Student: A tryptophan, set in a helix beside an arginine, stands out at this site on our target, an endonuclease.

The target sequence is: MQPNEIWKDIQGYEGLYQVSTLGRVRSLDRLIKSRYGNFRKITGKIIKPNKIWSGYLRISLWKQQQVEYKSLHRLVAETFIPNPQNLPCVNHKDEVKSNNSVSNLEWCTWRYNANYGTRNERFSKKKINHPKMSKAVVQCREDGTLISTFESAKEAERQTGINNANIISCCIGRRSFLTAGGYKWRYKNE

The starting minibinder is: MIIKVRLEAVLRHKGREIRVTTEFNFDEDLDEEDQLLQRQQFVEEILAFRENIFDSFKHLLNQ

Predicted starting complex, target first:
């Protein structure tokens, strides 16, 4: 339990917005100029974050007729957690993307962040070739006709020369990765 | 080397204008596997930006 919530100005938005150690963002009291030349007071409030498709929270910051959306977990980490090694990613220790308390966040590498959610599956790898850990992939023509099945994306790369990372991107259904090597790919039984 | 990618949309309604922005850092010095992870994240940023545009459009209509 943190005894007190600590608030700091958001860089570039000093006097406008603050972020807290509990992952909250507030707007501050401020004056804005009306079209008639006099000032209107805007009262500060706690800002409700937006949840995006991936489950991460984003916050909207308004300044001079512009709105900038910022990643909430990164904003908290950048404000409160030193990053002397200049690591690129912020990980949620409890794997709950809405828990942006500073105690739940850590700077990390791309590899660490990508593999964190599969950690228990990797430890379960002592059961070698567990179907969920080594998902078979299916190579298809663009019309959907089955060509080959491989025991993994790595095995498909060994036999076809097609980059396994691109094969995986097709299998997970990212819209910009419709094909790899001229073929459609999907996980077996998906 | 870090490449900064700025996404921007300009929304106009009844003489009012809102500029919607987000920024993504793109590291060009990553190995192949990390480049894939970064490209996947870039796609996520584009999809999030689409949602941000719709949210800001609602905001513009309420002004």

Tutor: The structures and outcomes we discuss are computed from a model, plausible but unmeasured. The starting design, our first reference, has no reliable placement on the target, so its contacts are unknown.

Student: The first candidate has Ile18→Arg and Arg19→Gln in the binder's second strand, with Leu37→Gln and Glu51→Leu in its helix. Is it true that it binds more poorly?

Tutor: Yes, that is the prediction. It too lacks a dependable pose, so contacts cannot say why.

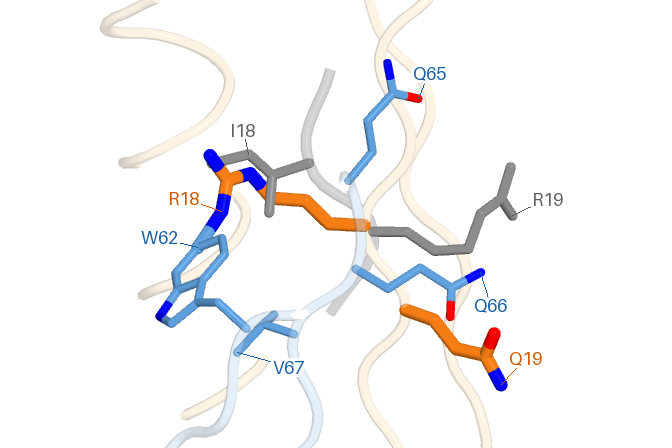
Arg19→Gln and Ile18→Arg, with old side chains gray, new ones orange, and target Trp62, Gln65, Gln66 and Val67 blue. Each close-up shows one of several predicted models, with close polar atoms joined by dashes; the text goes by what most predictions agree on, which may be fewer bonds.

Student: Does Arg19→Trp, with Ala48→Leu, Asp55→His and His59→Arg in the helix, make a weaker binder?

Tutor: Yes, a weaker one in the model, again with no trustworthy interface to interpret.

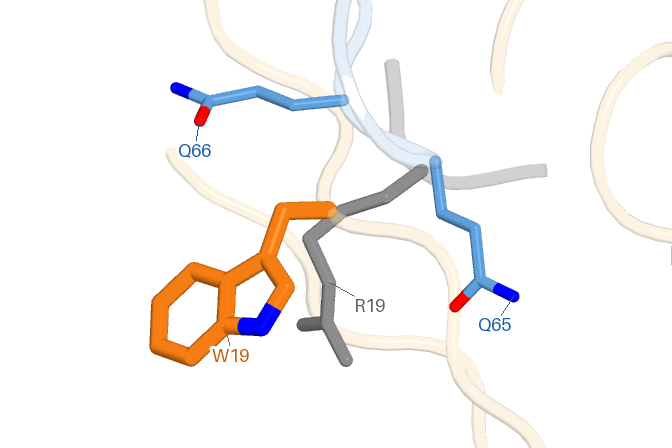
Arg19→Trp near target Gln65 and Gln66.

Student: Is Gln41→Gly, in the helix, expected to keep, gain or lose binding?

Tutor: It is expected to gain, and becomes the reference. A definite pose appears, with Gly41 grazing target Trp110. Removing the side chain probably makes room for that large ring.

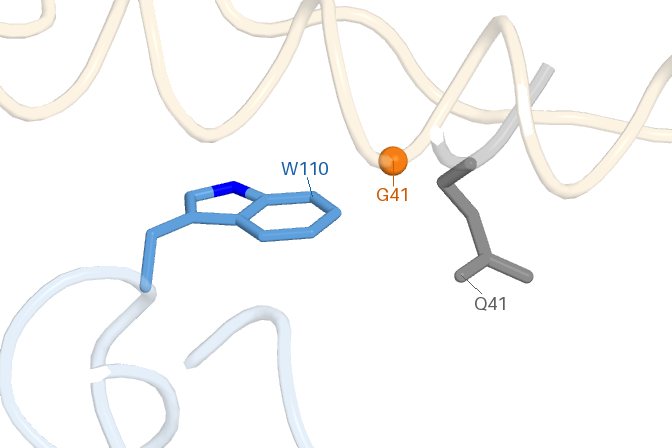
Gln41→Gly beside target Trp110.

Student: Next come Ile18→Thr, Phe24→Met and Asp55→Ala. The old strand residues rest on target Trp62 and Trp110 respectively, while Asp55 hydrogen-bonds to target Tyr69. Is binding poorer?

Tutor: Yes, predicted binding is far poorer, and the pose becomes uncertain. Disturbing contacts with these aromatic rings may be responsible, though no replacement can be singled out.

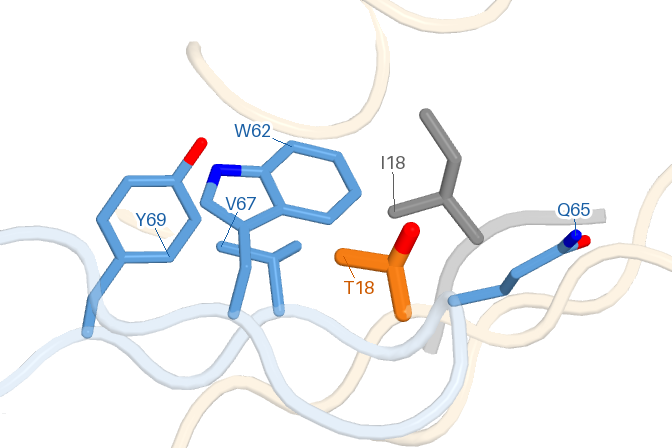
Ile18→Thr among target Trp62, Val67 and Tyr69.

Student: In the binder's helix, Asp34 forms a salt bridge with target Arg111 and hydrogen-bonds to its backbone. Does Asp34→Thr weaken binding?

Tutor: Yes, greatly in the model, leaving no clear placement. Neutral, branched threonine presumably cannot stand in for a carboxylate that engages both charge and backbone.

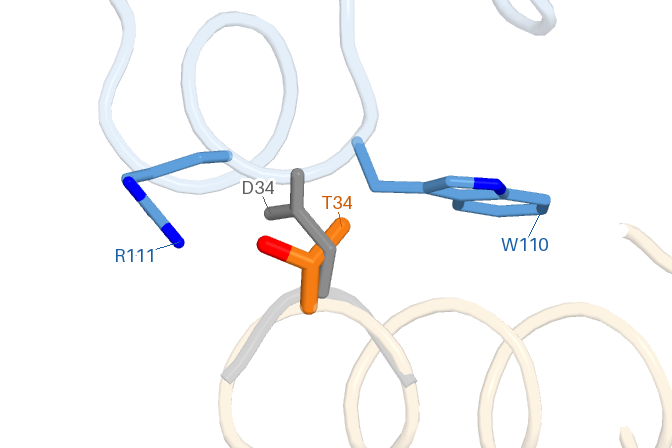
Asp34→Thr overlaid on the reference pose, by target Trp110 and Arg111.

Student: Consider Ala9→Gly, Asp34→Glu and Leu37→Arg. First-strand Ala9 has no lasting contact, Asp34 holds target Arg111, and Leu37 nestles against target Trp110, Arg111 and Ala114. Is binding kept, gained or lost?

Tutor: A large loss is predicted, with no settled pose. I suspect Arg37, which brings positive charge to a packing position beside the target's arginine, but its effect is not isolated.

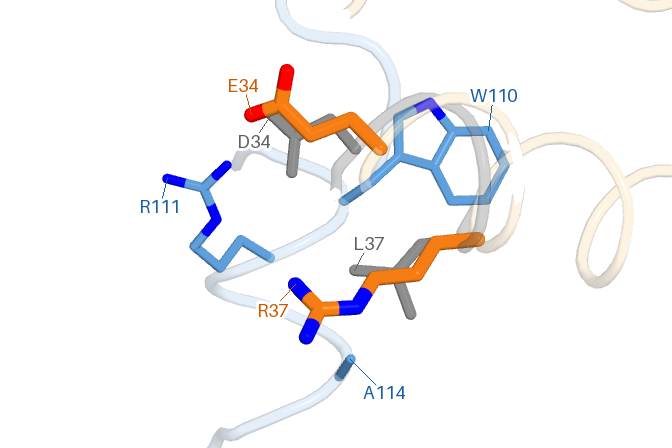
Leu37→Arg and Asp34→Glu overlaid on the reference pose, by target Trp110, Arg111 and Ala114.

Student: Now take Glu17→Thr, Leu47→Glu and Asn52→Gln. Strand residue Glu17 brushes target Gln65; in the helix, Leu47 has no steady partner, while Asn52 hydrogen-bonds to target Arg58 and Tyr69. Does this candidate bind more poorly?

Tutor: Yes, as modelled. The binder shifts, and Gln52 bonds to target Ser60 instead. Binder Glu45 gains a salt bridge to target Arg58, but binder Asp55 and Ser56 lose their hydrogen bonds to target Tyr69, which may outweigh it.

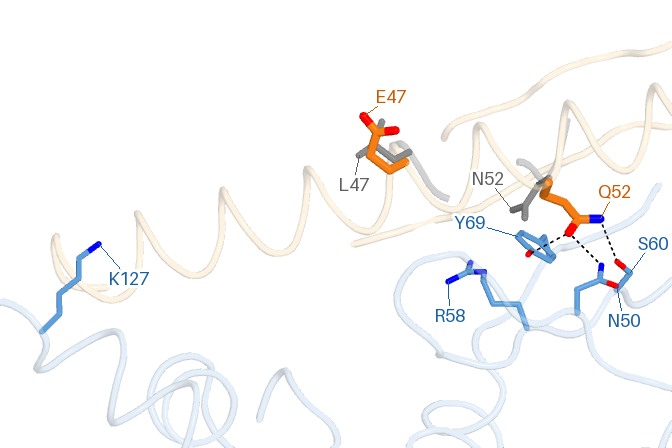
Asn52→Gln and Leu47→Glu with target Arg58, Ser60 and Tyr69.

Student: Starting from those same contacts, do Asp34→Glu, Leu47→Ile and Asn52→Asp make a weaker binder?

Tutor: Not weaker; far stronger, the model predicts, and this becomes the reference. Asp52 forms a salt bridge with target Arg58, Glu34 adds a backbone bond to target Trp110, and Ile47 stays uninvolved. The pose shifts, letting binder Thr21 and Thr22 bond to the backbone of target Tyr69. The new charge pair plausibly helps, though the replacements come together.

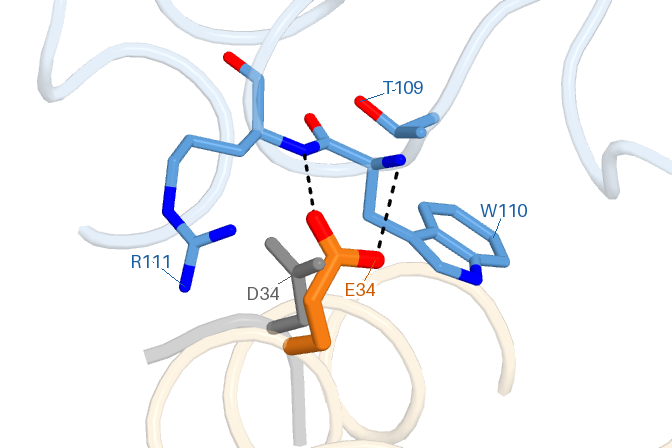
Asp34→Glu with target Thr109, Trp110 and Arg111.

Student: What about Glu17→Tyr, Leu37→Met, Gly41→Met and Glu51→Tyr? Glu17 skims target Gln65, Leu37 and Gly41 face target Trp110, and Glu51 touches target Ile52 and bonds to the backbone of target Trp53. Does binding hold, rise or fall?

Tutor: It is expected to fall. Tyr17 bonds to target Gln65 and both methionines meet target Trp110, but binder positions 51 and 34 each lose a hydrogen bond to the target backbone. The extra packing apparently fails to compensate.

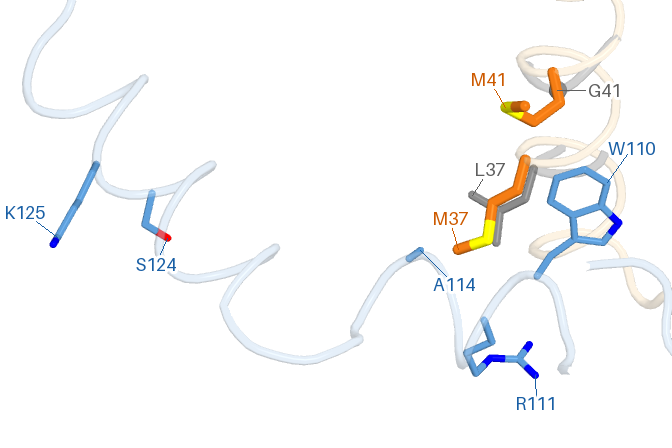
Leu37→Met and Gly41→Met with target Trp110, Arg111 and Ala114.

Student: Along the helix, Glu33→Gln, Asp55→Asn and His59→Arg alter partners of target Arg111, Tyr69 and Trp62 respectively. Is it true that binding suffers?

Tutor: No, computed binding is comparable, and the reference stays. Gln33 loses a salt bridge and Asn55 leaves target Tyr69. In the shifted pose, new bonds from binder Thr21 and Ser56 to target Val67 and Tyr69 may compensate.

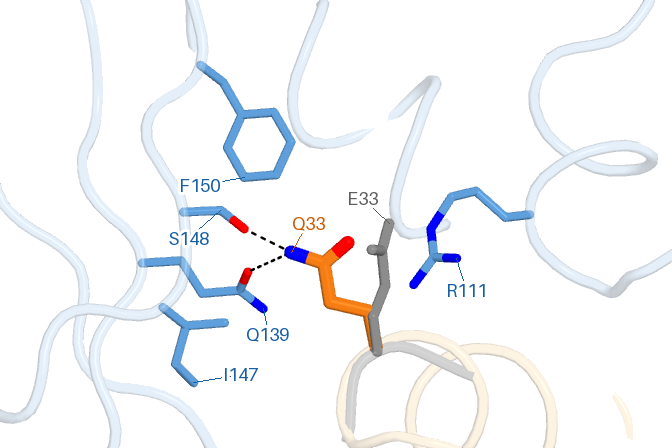
Glu33→Gln near target Arg111, with the reference overlaid on the new pose.

Student: Second-strand Glu23 sits near a like charge, target Glu68. Does Glu23→Ser make a weaker binder?

Tutor: Not weaker, just equivalent in the model, so it is not kept. Serine hardly reaches target Glu68, and any repulsion it relieves seems minor.

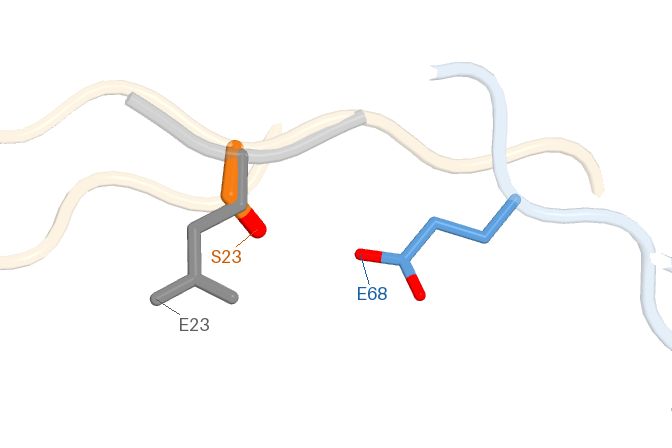
Glu23→Ser near target Glu68, with the reference overlaid on the new pose.

Student: Glu33 lies against target Arg111 and pairs with its charge. Should Glu33→Asp keep, gain or lose binding?

Tutor: It is predicted to keep it, leaving the reference unchanged. The shorter acid retains the salt bridge without the packing, which appears dispensable.

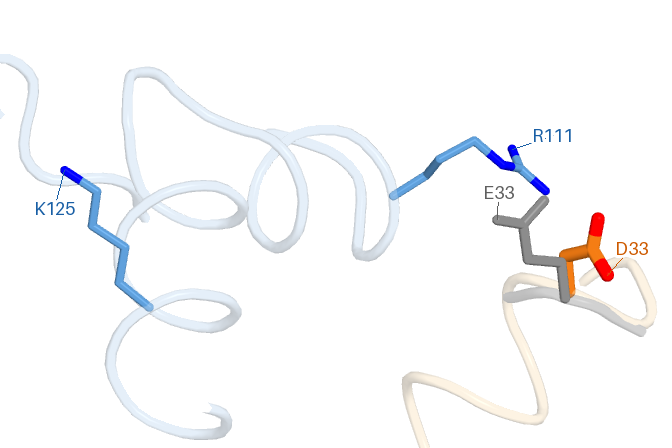
Glu33→Asp with target Arg111 and Lys125.

Student: Another candidate combines Asp31→Trp, Leu36→Glu, Leu37→Glu and Asp55→Ser. Loop residue Asp31 pairs with target Arg111, helical Leu36 has no regular partner, and Leu37 and Asp55 lean on target Trp110 and Tyr69 respectively. Is binding poorer?

Tutor: Yes, far poorer by prediction, with no credible pose. Losing a salt bridge and putting charge at a hydrophobic contact are both plausible causes.

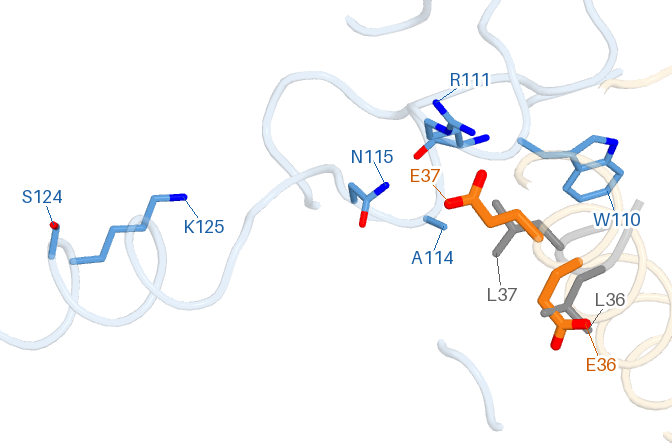
Leu37→Glu and Leu36→Glu near target Trp110, Arg111 and Ala114.

Student: Glu34 grips target Trp110 and Arg111, Ala48 just reaches target Ile52 and Arg58, and Asp55 meets target Asn50 and Tyr69. Do Glu34→Tyr, Ala48→Tyr and Asp55→Met weaken binding?

Tutor: Yes, sharply in the model, and the placement becomes unreliable. Losing the acid at 34 echoes the threonine result, although the other replacements may contribute.

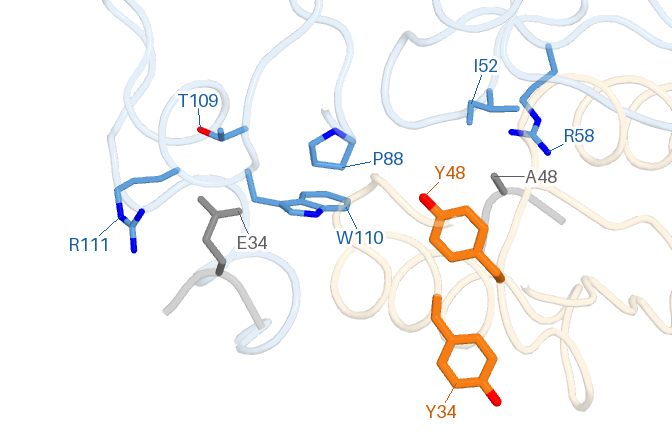
Glu34→Tyr and Ala48→Tyr overlaid on the reference pose, with target Ile52, Arg58, Trp110 and Arg111.

Student: At that same contact, is Glu34→Asp alone expected to keep, gain or lose binding?

Tutor: It is expected to keep it, and Glu34 stays. Aspartate still holds target Arg111, giving up the bond to target Trp110's backbone. Either acid seems to serve, so the earlier large gain more likely comes from Asp52, although Ile47 is not excluded.

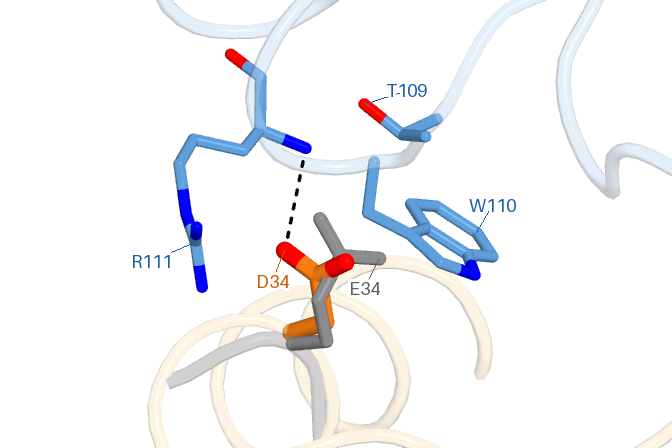
Glu34→Asp by target Trp110 and Arg111, with the reference overlaid on the new pose.

Student: Glu17→Gln, Asp31→Glu and helical Gln38→Phe change residues touching target Gln65, Arg111 and Trp110 respectively. Does this candidate bind more poorly?

Tutor: Yes, much more poorly, as computed. The binder moves, Phe38 only grazes target Trp110, and neither Glu31 nor Glu33 forms a salt bridge with target Arg111. Disrupting that acidic cluster is a likely cause.

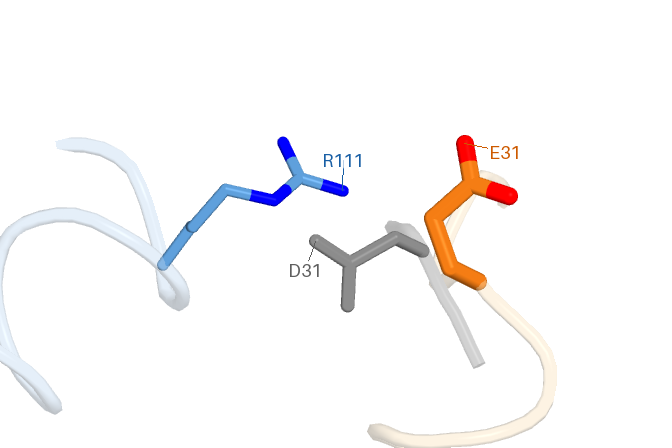
Asp31→Glu by target Arg111, with the reference overlaid on the new pose.

Student: Take Thr21→Gly and Asn25→Asp in the second strand, with Ser56→Ala and Phe57→Trp in the helix. Thr21 touches target Gln66 and pairs with the target's strand, Ser56 meets target Tyr69, and the others lack steady contacts. Is this a weaker binder?

Tutor: Not weaker; stronger, by prediction, and it becomes the reference. Gly21 and Ala56 preserve their backbone bonds, while Asp25 and Trp57 find no lasting partner. A new salt bridge from binder Arg6 to target Glu68 may help, but no single replacement can take the credit.

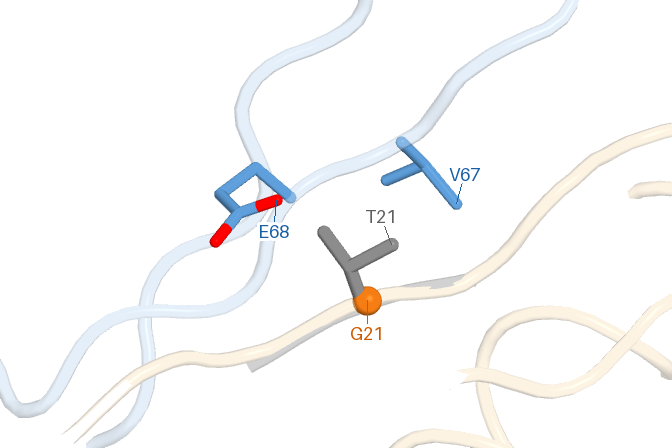
Thr21→Gly beside target Val67 and Glu68.

Student: Which design is best overall?

Tutor: That one, predicted to bind far better than the start: MIIKVRLEAVLRHKGREIRVGTEFDFDEDLDEEEQLLQRQGFVEEIIAFREDIFDAWKHLLNQ

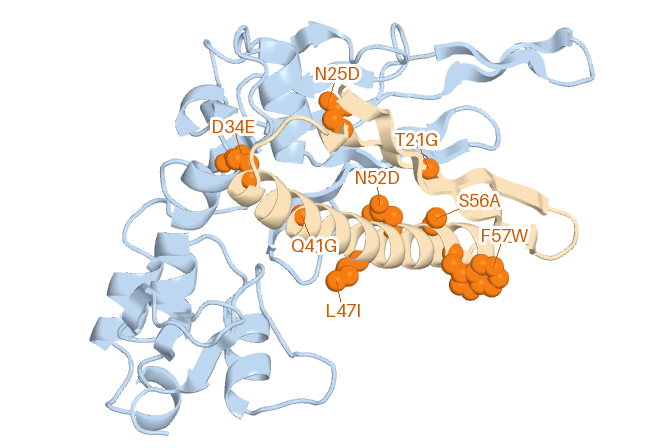
The final complex, with the target pale blue, the binder pale orange, and side chains that differ from the start as orange spheres.

Student: What does this target want from a binder?

Tutor: The predictions favor acids around target Arg111: aspartate at binder position 31, either acid at 34 and, less critically, one at 33. Against target Trp110, they favor binder Leu37 and Gln38, with glycine leaving room at 41.

Binder Glu45 and Asp52 supply negative charge for target Arg58, and binder Glu51 bonds to the backbone of target Trp53. Binder positions 19 and 21 pair with the target's strand through their backbones. Binder Val20, Asp55 and Ala56 surround target Tyr69, while binder Ile18 and His59 cover target Trp62.

The predictions argue most directly against removing the acid at 34. With less certainty, because those replacements come in groups, they also disfavor charge at 37, a polar residue at 18 and added bulk at 38, 41 or 48.